An arginine on a helix of the target, an Xcc1710-like domain-containing protein from Pseudomonadota, stood out in the binding site: both a long loop and the second helix of the 72-residue minibinder lay against it.

Target sequence: MVTADRKVIQSYGKNGFKISNENFTGPILVFPSLVTAWDVPETPKDLEITHFAPLIGADDVDVVLFGGGEKAVFLPPDIREMLNAQGLAVESMDTGAACRTYNVLLAEERRIAAALYPTQ

Starting binder sequence: MYVTKEEIVKALKKMGYKAKISPDGLILIGKPGSPRMFEYAFPDDGKIDKEDFEEEMKILLRIKELLERRNQ

Predicted starting complex, target first:
Amino acid sequence: MVTADRKVIQSYGKNGFKISNENFTGPILVFPSLVTAWDVPETPKDLEITHFAPLIGADDVDVVLFGGGEKAVFLPPDIREMLNAQGLAVESMDTGAACRTYNVLLAEERRIAAALYPTQ
Amino acid sequence: MYVTKEEIVKALKKMGYKAKISPDGLILIGKPGSPRMFEYAFPDDGKIDKEDFEEEMKILLRIKELLERRNQ
């Protein structure tokens, strides 16, 4: 069996993200096998449950590392409860912490994804 | 103040990871018993605030506990 390389976040900053030697700008979702643009409002406080649909639909994710930008942004309790009911725990932190934590948990082969706003 | 790469490696090892600094200055992380090593993400300016790093380590422990409960 040939296993695809895992997506590893190498760096982050005002120029976006560098992940497995590719550059990305704007908000992104990072799964171990895939990186995609995250179609969300520019301001994290405007997030709604529907913006998490790609994460809810992924059957290999238990915890989402939510990087809200330069500083942590916490989701309203009702949104967090709805995500928990779908089997998805969201842990809020600044984007840098999310990038670093994602790589550490990836090395443990944990069931995680990162949902990241850029730090600007 | 900023955390040094040596402090990061020490903290990761204390948590049970393999960790080292490559000749190119990258921090590499791996799980014990596995030959695979992964980069530790770094900001473009190379600076991680020490208090932010300490809080990040607490968050990491909480997530690991959460993930273990889900595996039961």

All structures and changes in binding described here were predicted, and none was measured.

That arginine, Arg100, touched the binder's Tyr40, Ala41 and Ile48 and formed a salt bridge with its Glu56. The binder's loop also paired backbone to backbone with target Gln10 and Tyr12, while its second helix crossed target Met93, Val104 and Leu105. Each variant was built on and compared with the template, the best design up to that point.

## Variant 1: F38Y and D52R

The predicted binding outlook for F38Y with D52R was positive. In the binder's loop, Tyr38 lay against target Val8, Leu106 and Ala107, as phenylalanine had. On the second helix, Asp52 had lacked a steady partner, whereas Arg52 formed a salt bridge with target Glu70 and hydrogen-bonded to its backbone. Replacing a negative charge near an acidic residue plausibly helped, although the two substitutions were not separated. Both entered the template.

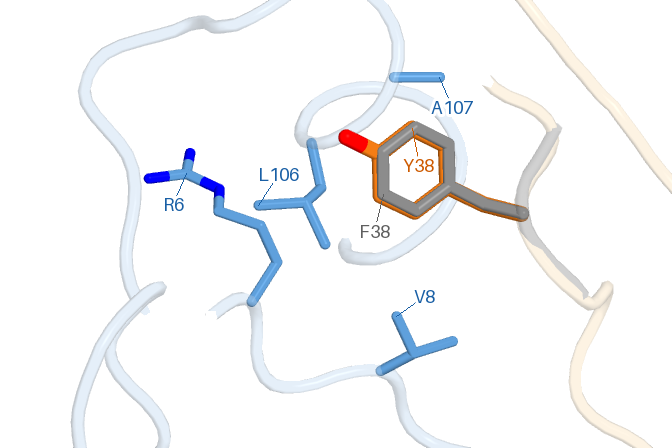
F38Y beside target Arg6, Val8, Leu106 and Ala107, with the old side chain gray, the new one orange and target residues blue. The close-ups each come from a single predicted structure, whose polar contacts are dashed; the text goes by what most predictions agree on, which may be fewer bonds.

## Variant 2: E39F and L66M

E39F with L66M was expected to weaken the complex. Binder Phe39 kept the backbone hydrogen bond to target Asn103, but its ring could not replace glutamate's hydrogen bond to target Gln10. Binder Phe42 also lost its backbone pairing with that glutamine. Binder Met66 reached beyond target Val63 to Ala89 and Glu91, but the loosened loop may have outweighed this. Neither substitution was kept.

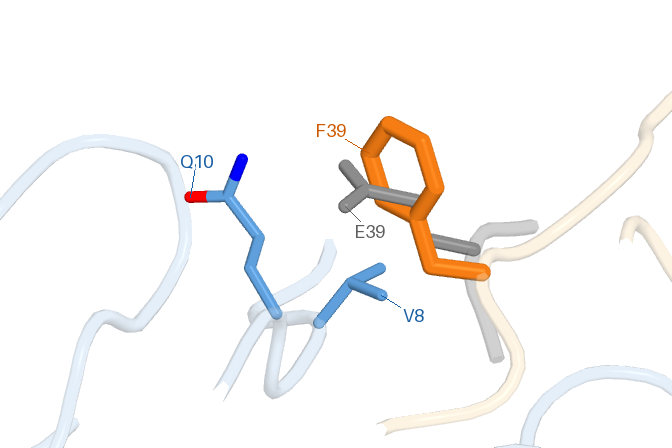
E39F with target Val8 and Gln10.

## Variant 3: L60V

The L60V substitution severely compromised predicted affinity. From the binder's second helix, Leu60 had rested on target Val104 and Leu105. The shorter valine touched target Thr101 and Val104 but no longer reached Leu105, and neighboring helix contacts rearranged. Leucine's reach probably mattered on this hydrophobic patch, and valine also suits helices less well. The template retained Leu60.

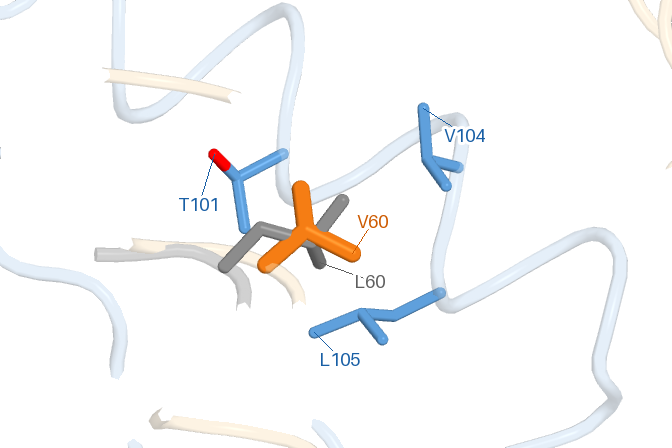
L60V with target Thr101, Val104 and Leu105.

## Variant 4: R70T

Following R70T, computed affinity decreased sharply relative to the template. Near the end of the binder's second helix, Arg70 had leaned on target Asp62, which threonine only grazed. Binder Ile29 also lost contact with target Val104. A long, positive side chain seemed better suited to this acidic edge of the site, and arginine stayed.

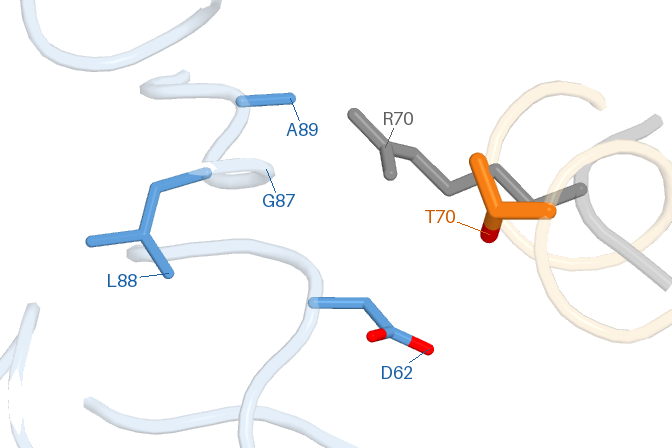
R70T with target Asp62, Gly87, Leu88 and Ala89.

## Variant 5: F42M

Next came F42M, which improved modelled binding. Like phenylalanine, Met42 in the binder's loop made backbone hydrogen bonds with target Gln10 and Tyr12, so its own contacts did not explain the gain. Farther away, binder Arg52 added a salt bridge to target Asp94, perhaps reflecting a small shift in how the binder sat. F42M joined F38Y and D52R in the template.

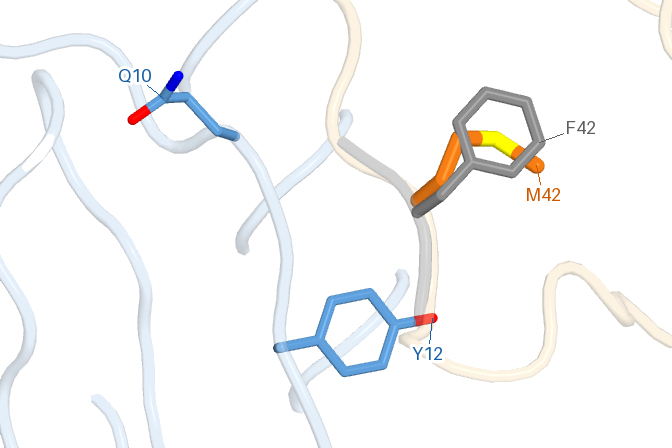
F42M with target Gln10 and Tyr12.

## Variant 6: I48Y and L60N

Following I48Y and L60N, the complex was predicted to be far less stable. Binder Tyr48 stayed against target Arg100 and added a hydrogen bond to it. Binder Asn60, however, gave up leucine's packing on target Val104 and Leu105, and scarcely reached Thr101 and Val104. A short polar residue on that patch was the likelier cause, given L60V, though the tyrosine may have contributed. Both were dropped.

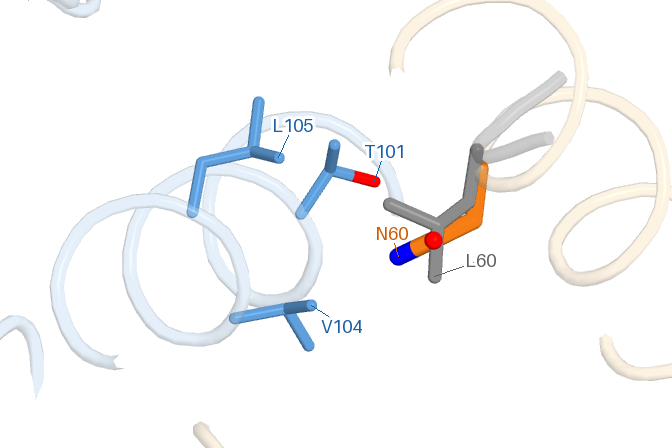
L60N with target Thr101, Val104 and Leu105.

## Variant 7: A41W and E56W

For A41W with E56W, the computed binding outlook was strongly negative. Binder Ala41 had nestled among target Ile9, Cys99 and Arg100; tryptophan kept only the arginine, and the adjacent binder Met42 lost its backbone pairing. Binder Trp56 gained contact with target Val104 and a hydrogen bond to Thr101, but forfeited the salt bridge to Arg100. Crowding in the loop, the lost charge or both could have been responsible. The template was unchanged.

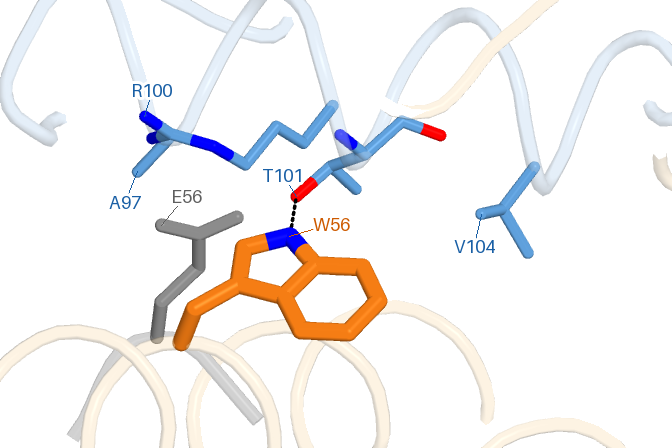
E56W with target Ala97, Arg100, Thr101 and Val104.

## Variant 8: K31F

K31F was expected to weaken the complex with the target. Lys31, in a binder loop, had formed a salt bridge with target Glu109, while phenylalanine settled against target Glu108 instead. An uncharged ring was apparently a poor exchange for a charge pair on this acidic stretch, and lysine was retained.

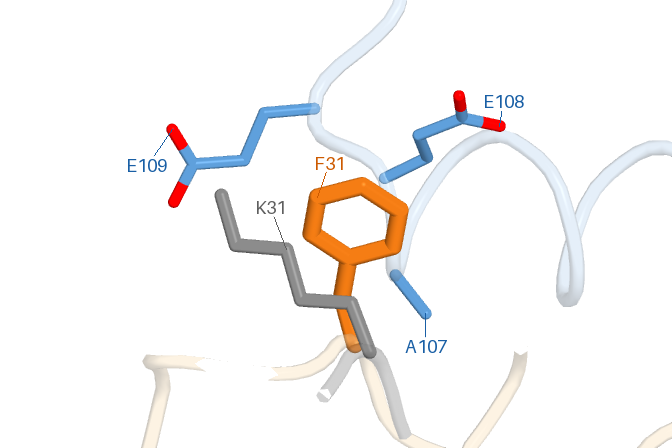
K31F with target Ala107, Glu108 and Glu109.

## Variant 9: I63L and N71D

The I63L and N71D substitutions left predicted affinity about where it was. On the binder's second helix, Leu63 touched target Glu91 as isoleucine had. Binder Asp71 formed a salt bridge with target Arg110, which asparagine had only brushed, but binder Glu68 lost its own bridge to that arginine. Among other shifts, one charge pair seemed simply to have replaced another. Neither substitution was carried forward.

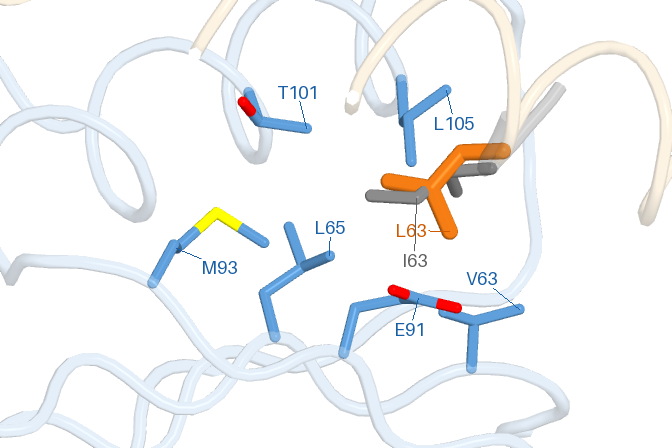
I63L with target Val63, Leu65, Glu91, Met93, Thr101 and Leu105.

## Variant 10: Y38L

With the template as reference, computed affinity was roughly maintained after Y38L. Binder Leu38 covered the same target residues as tyrosine, namely Val8, Leu106 and Ala107. This suggested that the patch could be served by a hydrophobic side chain without a ring or hydroxyl. The template kept Tyr38.

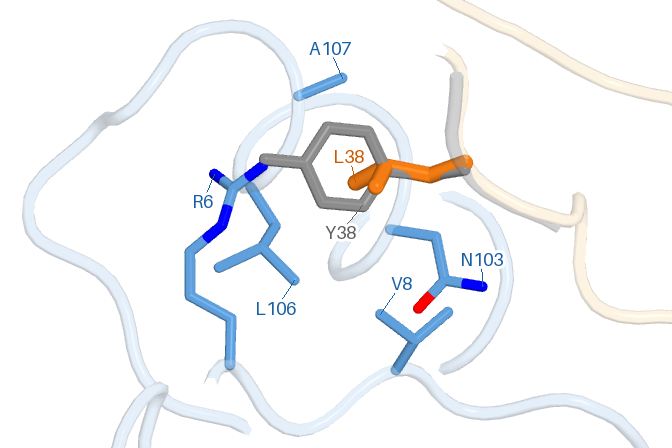
Y38L with target Arg6, Val8, Asn103, Leu106 and Ala107.

## Variant 11: L66R

Then came L66R, which tended to leave predicted binding alone. In the template's second helix, Leu66 had hardly met target Glu91. Arginine formed a salt bridge with it and lay against target Ala89, while binder Arg70 gained a bridge to target Asp62. The added pairs may only have repaid the cost of drawing charged groups out of water. L66R was not adopted.

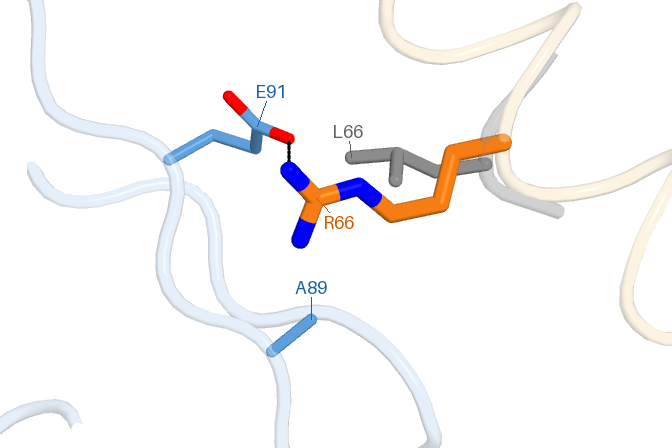
L66R with target Ala89 and Glu91.

## Variant 12: Y38W and I48W

Following Y38W and I48W, the modelled complex was much less stable. Binder Trp38 lost target Leu106 and instead touched Asn103, hydrogen-bonding to its backbone. Binder Trp48 remained on target Arg100. Between them, binder Ala41 came away from target Ile9 and Cys99, suggesting that one or both bulky rings had displaced the loop. The pair was discarded.

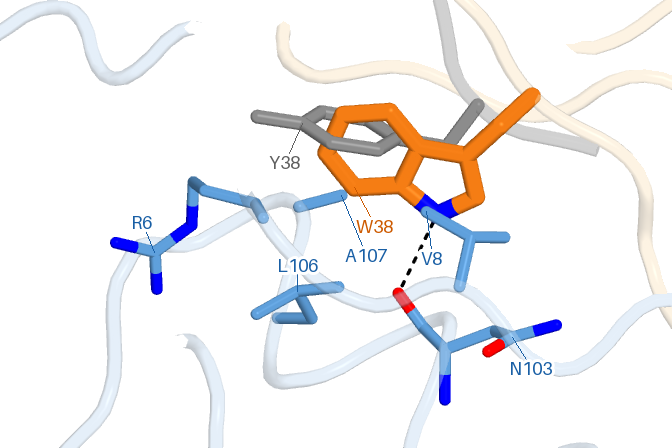
Y38W with target Arg6, Val8, Asn103, Leu106 and Ala107.

## Variant 13: Y17L

The predicted binding outlook for Y17L was about neutral. Leucine at this binder loop position preserved the contact with target Val104 but lost tyrosine's packing and hydrogen bond with target Glu108. New contacts may have compensated, as binder Ile29 met target Asn103 and Ala107, and binder Lys31 met Glu108. Tyr17 remained in the template.

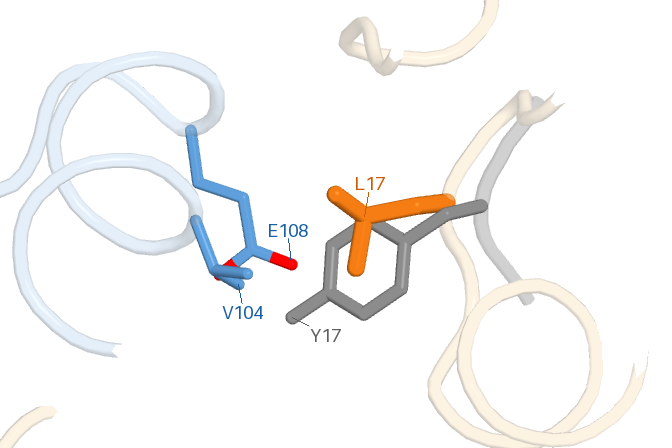
Y17L with target Val104 and Glu108.

## Variant 14: P43W and R70I

P43W with R70I was expected to weaken the complex greatly. Binder Trp43 kept proline's contact with target Tyr12 and added a hydrogen bond, yet binder Met42 and Asp44 lost their backbone bonds to that tyrosine. Binder Ile70 still touched target Asp62 but lacked arginine's hydrogen bond to the backbone of target Gly87. Either change could have been costly, the second echoing R70T. Neither was kept.

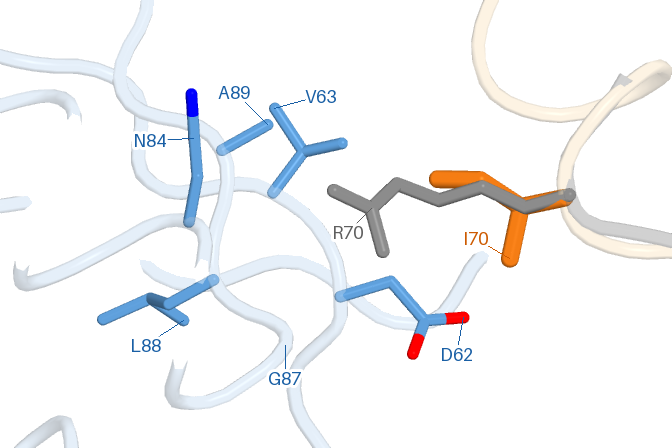
R70I with target Asp62, Val63, Asn84, Gly87, Leu88 and Ala89.

## Variant 15: R52L

The R52L substitution largely spared predicted affinity. Binder Arg52 had formed salt bridges with target Glu70 and Asp94 and a hydrogen bond to the Glu70 backbone, whereas leucine found no lasting partner. Those interactions therefore appeared dispensable. The gain in variant 1 may have come from removing aspartate, or from F38Y, more than from adding arginine. The template kept Arg52.

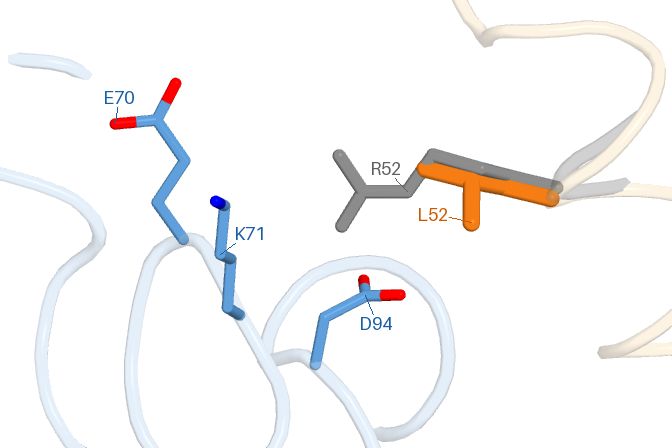
R52L with target Glu70, Lys71 and Asp94.

## Variant 16: P43L and R52D

After P43L and R52D, computed affinity fell far below that of the template. Binder Leu43 still rested on target Tyr12, while binder Asp52 lost arginine's contacts with target Glu70 and Asp94. R52L had shed the same contacts without evident cost, so the likelier causes were repulsion from those acidic residues, the loss of proline's rigidity in the loop, or both. The pair was set aside.

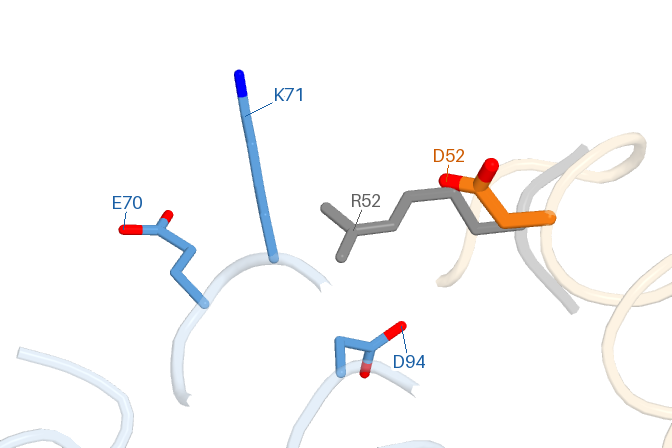
R52D with target Glu70, Lys71 and Asp94.

## The resulting design

The best design was variant 5, carrying F38Y, F42M and D52R. It was predicted to bind far better than the starting design, and its interface was modelled with confidence.

Final binder sequence: MYVTKEEIVKALKKMGYKAKISPDGLILIGKPGSPRMYEYAMPDDGKIDKERFEEEMKILLRIKELLERRNQ

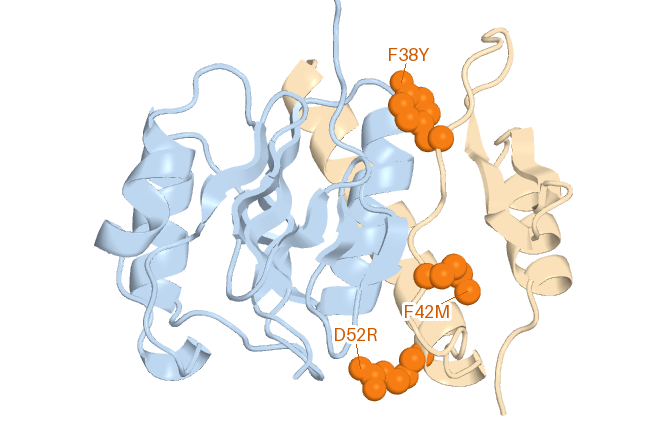
The whole final complex, with the target pale blue, the binder pale orange and the side chains that differ from the start as orange spheres.

## What this target wanted from a binder

Along the binder's second helix, the predictions favored leucine at position 60, with enough hydrophobic reach to cover target Val104 and Leu105, and arginine at 70, beside target Asp62 and the Gly87 backbone. They also favored a positive side chain at binder position 31, opposite target Glu109. Single substitutions supported each of these preferences.

In the binder's long loop, the favored designs preserved backbone pairing with target Gln10 and Tyr12, with methionine preferred to phenylalanine at 42. They also kept the binder's hydrogen-bonding Glu39, small Ala41 and rigid Pro43, along with the helix's Glu56 against target Arg100, although these were changed only in pairs. Leucine was tolerated at binder positions 17, 38 and 52, as was arginine at 66.

The predictions argued against short or polar residues at binder position 60 and against giving up the positive side chains at 31 and 70. Less directly, they disfavored aspartate at 52 and tryptophans in the long loop. Extra salt bridges and side-chain hydrogen bonds did not reliably improve predicted binding, and every variant that lost loop backbone pairing fared worse.